Client: Which surface does this minibinder cover on the target, a CheY-like receiver domain from Spirosoma?

Target: MDSLKTDQQTDTPYSPVHQHNFQKATLLVVEDQEDIWTLVHFSLKKFFPDVTLHRCANRKQVIGYLTNCLTNQTALPKLILQDLYLPQSAVGFGLLNDVRMLLGNQQQIPILVMSSSVAEADIRQAYQQGASFYIVKPQTMNRWLSLAQSLRQFWWEQGVLPLDSTGGSE

Starting binder: MDRREELQDLIDQYRAFVYRARFFEEKSPGGRGPSLRHLKWWLDILRSLYDQDEDLWTSGVDPEKAEELRELFEEAEKFAEKYLR

Backbone model:
């Protein structure tokens, strides 16, 4: 029984602060392929059961969704997981830039790029266009689950540092 | 079995980090800033993956890939020692 199937080695299940990080939180997933969306949804829902997973399949949906959040003063997603090829990488790179321009410096929402590409040029360009992380798409379900479990740990640390009190480091 | 693919997936994640770390060094030698915080968080994710799947590189399923992972891990940790404390 490896750490893949358990989070008992973490502090999060019983900490009130960590539970608050997941309350009413939305994770935006940008993915145009239905099969990949199904894998991502399954993996994330397992480790983020109380988080709303909102899917956008293209640039128009992403911009519309985020603009609606800004216009109606509703909660922005706490994390964006975006495929780089939507369906070409030029679209994904453009979207990264568009999202950063739309959000400005207000929220510093992490954008995690997903891609099967390990090309150094793609990785560099993603960061130049505003990606926070570059995640290589796993080849197996076990690795998708491991990645989702580790992303839960990262979200926990992220939430602690920029809490409502904002008394942490900047 | 997909163990060779699982090992390759871990290698790919570390390679992406190493490329990002090299890019940071090229653009901001000796610098500090918000990007270092993001790199630290990302490395903590990779360390978690590395720790939970120790049998992938210790089992002998693919010694060449295990050595590649070890080299990437060492490069990432050298970056962390220099920049991420």
């Amino acid at each position: 029984m490896d750490s893949l199937k358990t989070d008992q080695q973490t502090d999060t299940p019983y900490s009130p602060v960590h539970q608050h990080n997941f309350q009413k939180a939305t994770l935006l997933v940008v993915e145009d392929q239905e099969d990949i969306w199904t894998l991502v949804h399954f993996s994330l829902k397992k480790f983020f059961p109380d988080v709303t997973l909102h899917r956008c399949a293209n640039r128009k949906q992403v911009i519309g969704y985020l603009t609606n959040c800004l216009t109606n003063q509703t909660a922005l997603p706490k994390l964006i997981l975006q495929d780089l090829y939507l369906p070409q990488s030029a679209v994904g790179f453009g979207l990264l830039n568009d999202v950063r321009m739309l959000l400005g410096n207000q929220q510093q929402i992490p954008i995690l790029v997903m891609s099967s590409s390990v090309a150094e040029a793609d990785i560099r360009q993603a960061y130049q266009q505003g990606a926070s992380f570059y995640i290589v798409k796993p080849q197996t379900m076990n690795r998708w689950l491991s990645l989702a479990q580790s992303l839960r740990q990262f979200w926990w640390e992220q939430g602690v540092l920029p809490l409502d009190s904002t008394g942490g480091s900047e | 079995m997909d163990r060779r693919e699982e090992l390759q997936d871990l290698i790919d994640q570390y390679r992406a980090f190493v490329y990002r770390a090299r890019f940071f060094e090229e653009k901001s030698p000796g610098g500090r800033g918000p990007s270092l915080r993001h790199l630290k968080w990302w490395l903590d994710i990779l360390r978690s993956l590395y720790d939970q799947d120790e049998d992938l590189w210790t089992s002998g399923v693919d010694p060449e890939k295990a050595e590649e992972l070890r080299e990437l891990f060492e490069e990432a940790e050298k970056f962390a020692e220099k920049y991420l404390r």

Consultant: Two binder helices lie across a patch of strand, loop and helix. Residues numbered 100 or above here are the target's, and the rest are the binder's. All structures and outcomes are computed, with no experiment to confirm them.

Client: Evaluate p.Asp12Trp + p.Glu26Trp: better, worse or equivalent? Asp12 touches Val118 and Val136, and Glu26 forms a salt bridge with Arg124.

Consultant: A worse binder is predicted. Trp12 adds contact with Gln139, while Trp26 trades Arg124 for Gln128. Extra bulk apparently cannot replace the charge pair.

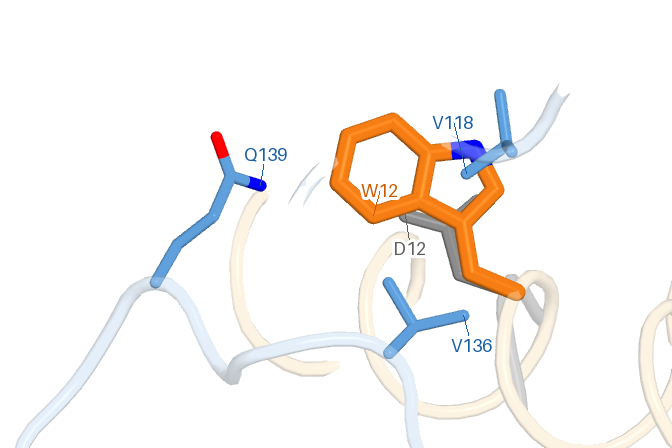
p.Asp12Trp near Val118, Val136 and Gln139, with the old side chain gray, the new orange and target residues blue. Throughout, dashed lines are the polar contacts of just the one model drawn; the description keeps to bonds found in a majority of the models.

Client: Is binding preserved, improved or reduced following p.Ala16Leu + p.Leu56Asp? Ala16 grazes Ile123, Tyr134 and Val136, and Leu56 grazes Arg143.

Consultant: Greatly reduced, in the prediction. No reliable pose emerges, so crowding by Leu16 is only a guess.

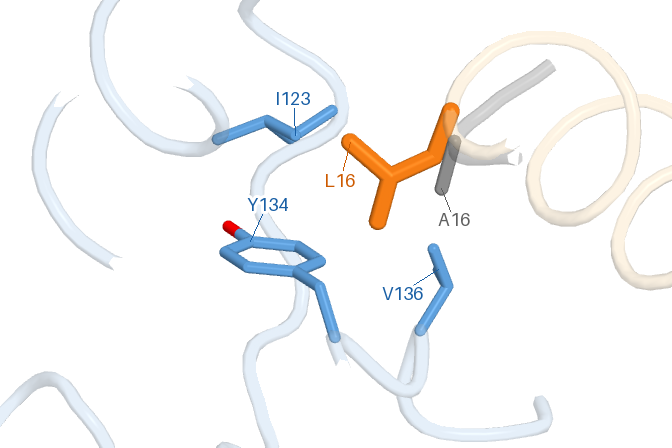
p.Ala16Leu overlaid on the earlier pose, beside Ile123, Tyr134 and Val136.

Client: Is p.Glu5Ser + p.Asp53Tyr expected to increase affinity? Glu5 brushes Gln139 and Thr140, and Asp53 pairs with Arg143.

Consultant: No, a decrease is expected. Ser5 skims Gln139. Tyr53 lies against Arg143 and hydrogen-bonds to Ser146, probably a poor exchange for the salt bridge.

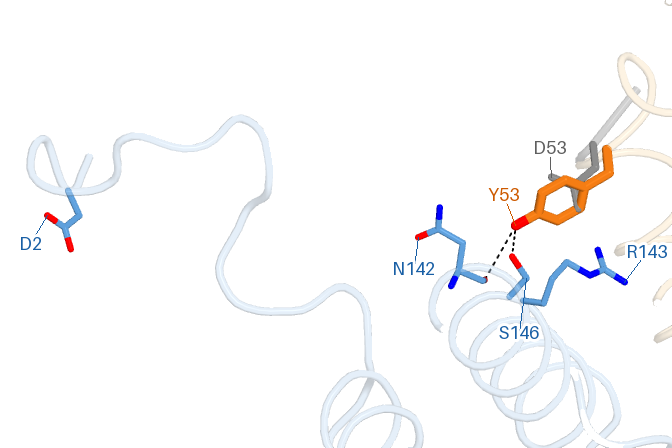
p.Asp53Tyr with Asn142, Arg143 and Ser146.

Client: Still on the starting binder, how does p.Glu5His + p.Leu49Asp compare? Glu5 has only those light contacts, and Leu49 rests on Ser146 and Leu147.

Consultant: It is a better predicted binder and becomes the best design so far. The pose shifts, His5 meets Gln139, and Asp49 on the second helix forms a salt bridge with Arg143. Another acid plausibly suits that arginine, though neither substitution is tested alone.

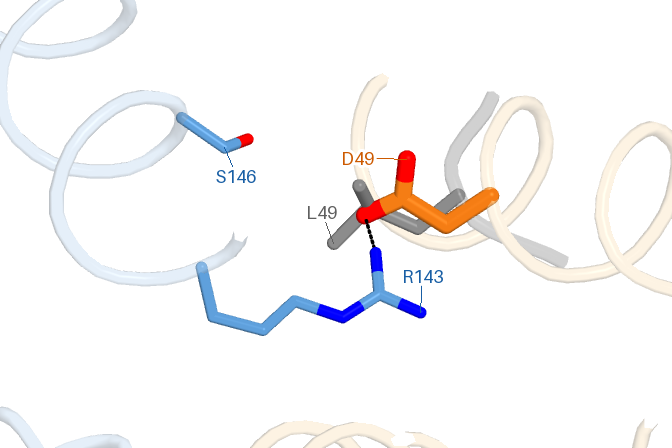
p.Leu49Asp near Arg143 and Ser146, with the old binder overlaid on the new pose.

Client: Does binding hold when p.His5Glu + p.Asp49Ala replaces those partners of Gln139 and Arg143?

Consultant: Predicted binding falls sharply. The pose moves and neither new residue keeps a stable contact, suggesting that at least one of those interactions matters here.

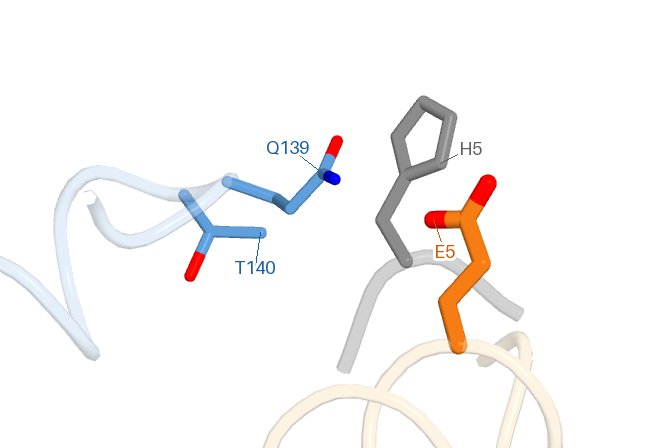
p.His5Glu beside Gln139 and Thr140.

Client: Should p.Phe23Ala + p.Ile45Leu raise affinity? Phe23 covers Glu120, Ile123, Arg124 and Tyr127, and Ile45 touches Ser150.

Consultant: No, it is expected to fall. Leu45 keeps Ser150, but Ala23 scarcely reaches Arg124. Losing the ring's broad contact with that target helix is the likely cost.

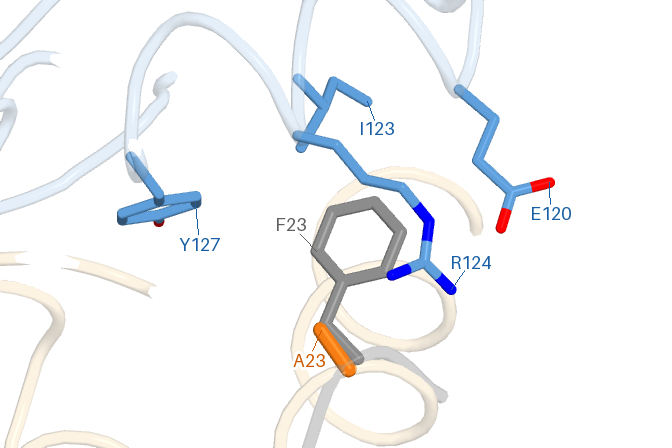
p.Phe23Ala facing Glu120, Ile123, Arg124 and Tyr127.

Client: Evaluate p.Tyr19Asn + p.Arg37Lys. Tyr19 lies against Glu120 and Ile123, and Arg37 hydrogen-bonds to Gln158.

Consultant: This candidate is modelled as a worse binder. Asn19 keeps Glu120 and bonds to the Val118 backbone but leaves Ile123, while Lys37 swaps Gln158 for Phe154. Either lost contact could be responsible.

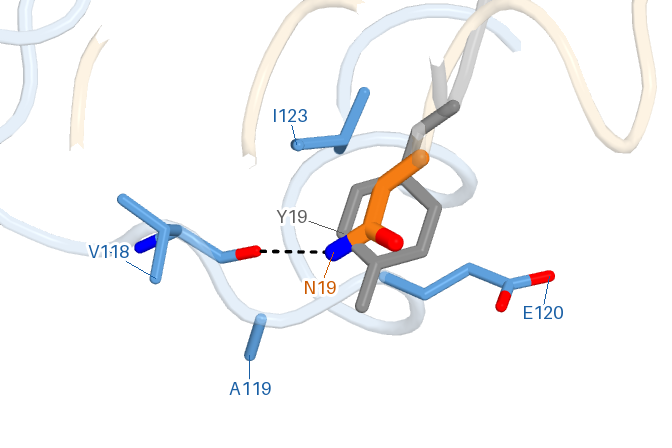
p.Tyr19Asn near Val118, Glu120 and Ile123.

Client: Is binding preserved, improved or reduced with p.Asp9Glu + p.Arg20Gln? Asp9 touches Pro138 and Arg143 and hydrogen-bonds to Gln139 and Thr140. Arg20 rests on Tyr127.

Consultant: Predicted binding is greatly improved, making this the best design so far. In a shifted pose, the longer Glu9 gives up Thr140 but forms a salt bridge with Arg143. Gln20 nestles among Ile123, Tyr127, Phe133 and Tyr134, hydrogen-bonding to Tyr127 and the Tyr134 backbone. A neutral amide probably suits this largely nonpolar site, though both substitutions may contribute. Binder loop residue Arg32 also gains Tyr127 and Gln128.

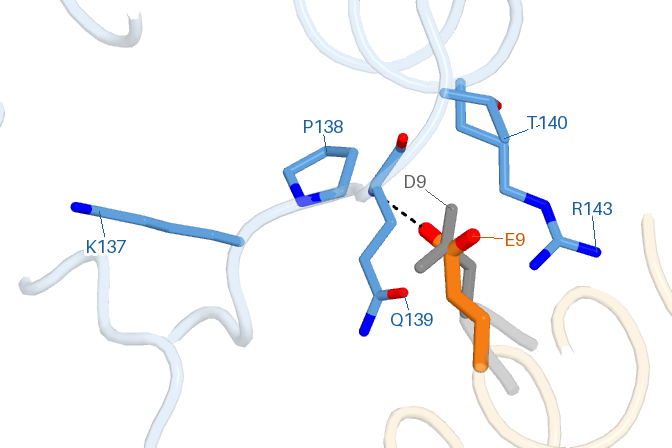
p.Asp9Glu with Pro138, Gln139, Thr140 and Arg143.

Client: Is p.Phe23Tyr + p.His38Arg expected to increase affinity? Phe23 now touches Arg124 and Tyr127. His38 contacts Phe133, Phe154 and Trp155 and bonds to the Ser132 backbone.

Consultant: No change is expected, so the candidate is not kept. Both replacements reproduce those contacts, which may explain the tie, although Arg32 loses its hold.

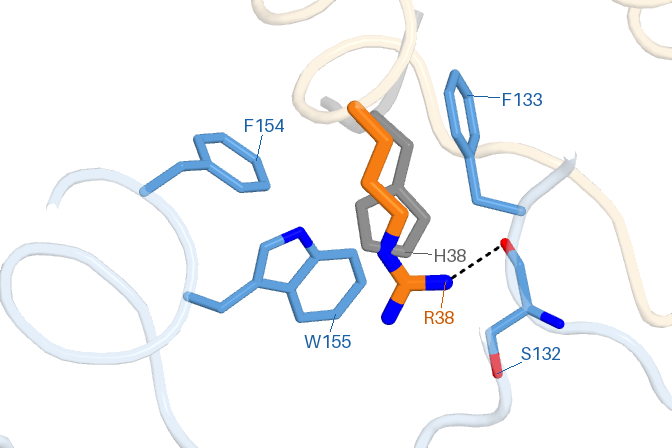
p.His38Arg among Ser132, Phe133, Phe154 and Trp155.

Client: Is p.Glu26Asp + p.Ile45Val better, worse or equivalent? Glu26 pairs with Arg124, and Ile45 meets Ser150.

Consultant: Equivalent in the prediction, and not adopted. Asp26 retains the salt bridge while Val45 loosens its contact, suggesting both positions tolerate a shorter side chain.

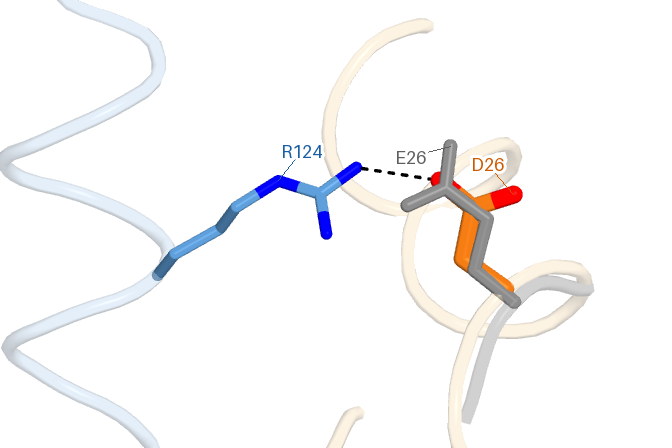
p.Glu26Asp opposite Arg124.

Client: What happens to binding with p.Trp42Arg + p.Asp55Glu? Trp42 lies on Phe133, Ile135 and Leu147, and Asp55 has no lasting contact.

Consultant: Computed binding is preserved, and the best design so far stands. Arg42 keeps only Phe133, and Glu55 stays unengaged. The contacts don't explain why losing tryptophan costs so little.

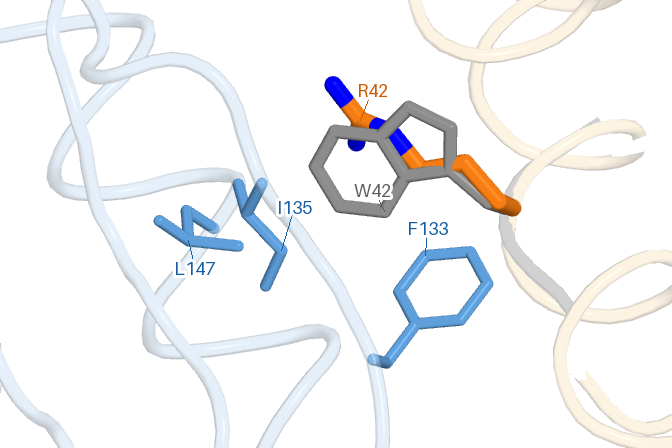
p.Trp42Arg near Phe133, Ile135 and Leu147.

Client: Should p.Phe23Tyr + p.Ile45Val increase affinity? Phe23 sits on Arg124 and Tyr127, and Ile45 on Ser150.

Consultant: No change is expected, and neither carries forward. Tyr23 keeps both partners, while Val45 just brushes Ser150. Either aromatic ring seems to serve at 23.

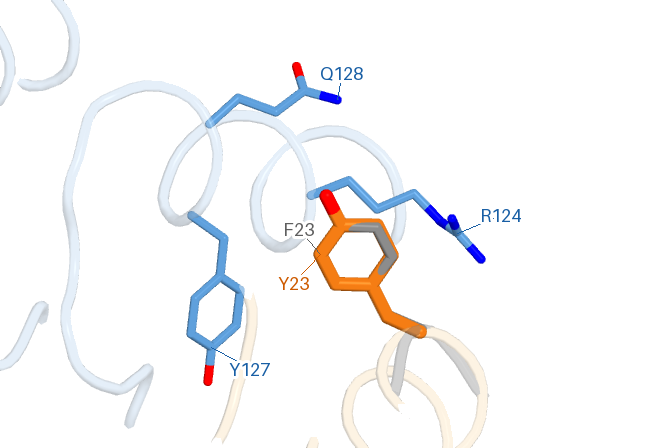
p.Phe23Tyr beside Arg124, Tyr127 and Gln128.

Client: Evaluate p.Glu6Ala + p.Arg37Tyr. Glu6 grazes Arg143, and Arg37 now leans on Phe154.

Consultant: Predicted to be equivalent, so it is set aside. Ala6 and Tyr37 make the same contacts, suggesting neither original charge is essential.

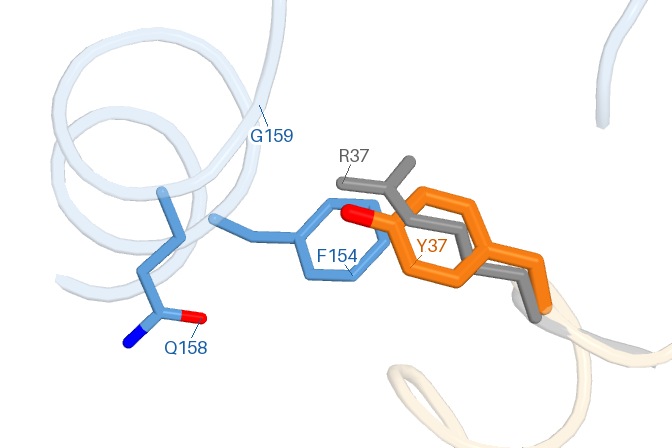
p.Arg37Tyr near Phe154, Gln158 and Gly159.

Client: Is binding preserved, improved or reduced following p.Ala16Trp + p.Trp41Leu? Ala16 skims Ile123 and Val136. Trp41 contacts Phe133, Ile135, Leu151, Phe154 and Trp155 and hydrogen-bonds to Ser150.

Consultant: A large reduction is predicted. Leu41 keeps only Phe154, probably underfilling a hydrophobic pocket. Trp16 gains contacts along the target strand, but Gln13 loses its bond to the Val136 backbone, so bulk at 16 may also hurt.

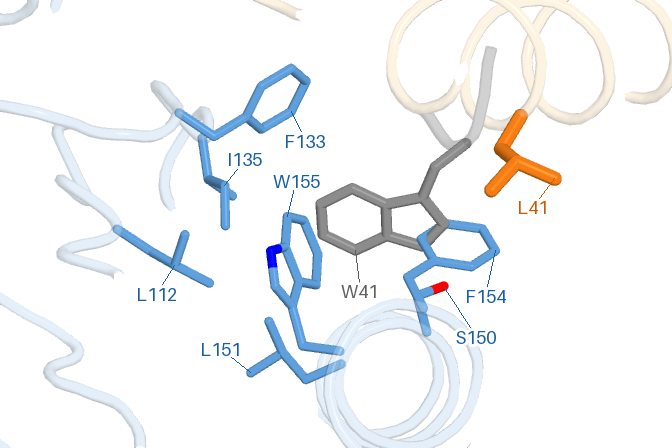
p.Trp41Leu among Phe133, Ile135, Leu151, Phe154 and Trp155.

Client: Is p.Glu26Gly + p.Leu39Thr expected to raise affinity? Glu26 pairs with Arg124, and Leu39 rests against Phe133.

Consultant: No, a steep decrease is expected. Gly26 loses the salt bridge and Thr39 hardly reaches Phe133. Both losses may count, and both new residues are also poorer helix formers.

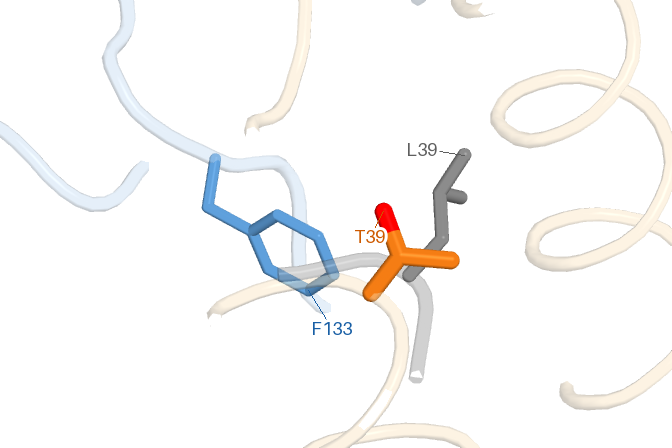
p.Leu39Thr beside Phe133.

Client: How does p.Gln20Arg + p.Asp53Glu compare? Gln20 bonds to Tyr127 and Tyr134 while touching Ile123 and Phe133, and Asp53 pairs with Arg143.

Consultant: It is a far worse predicted binder. Glu53 keeps the salt bridge, but Arg20 merely rests on Tyr127, and Arg32 and His38 lose contacts. That points toward the loss of glutamine, without isolating it.

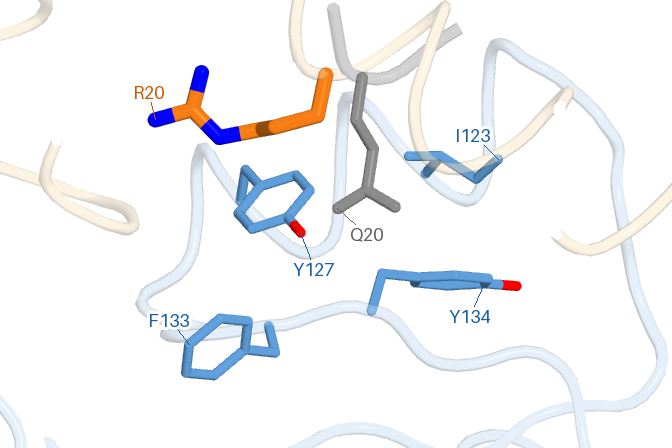
p.Gln20Arg with Ile123, Tyr127, Phe133 and Tyr134.

Client: Which design is best overall?

Consultant: The one carrying p.Glu5His + p.Asp9Glu + p.Arg20Gln + p.Leu49Asp. Its interface is confidently modelled, and its predicted binding is far better than the starting binder's.

Its sequence: MDRRHELQELIDQYRAFVYQARFFEEKSPGGRGPSLRHLKWWLDILRSDYDQDEDLWTSGVDPEKAEELRELFEEAEKFAEKYLR

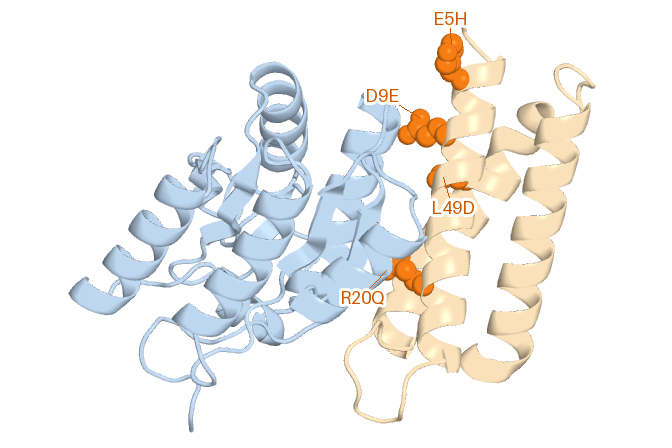
The final complex, with the target pale blue, the binder pale orange and side chains that differ from the start as orange spheres.

Client: What does this target want from a binder?

Consultant: The predictions favor glutamine at 20, bonding to Tyr127 and the Tyr134 backbone, and tryptophan at 41 in the hydrophobic pocket, with Leu39 against Phe133. They favor aromatic rings at 19 and 23, an acid at 26 for Arg124, and acids at 9 and 53 for Arg143. His5 and Asp49 help as a pair when introduced, though neither is a main contact in the final pose.

Positions 6, 37, 38, 42, 45 and 55 tolerate some variation. The predictions argue against bulk at 16, arginine at 20, smaller side chains at 19, 23 or 41, and removing the acids that face the target's arginines. Because the substitutions come in pairs, each single-position preference remains an inference.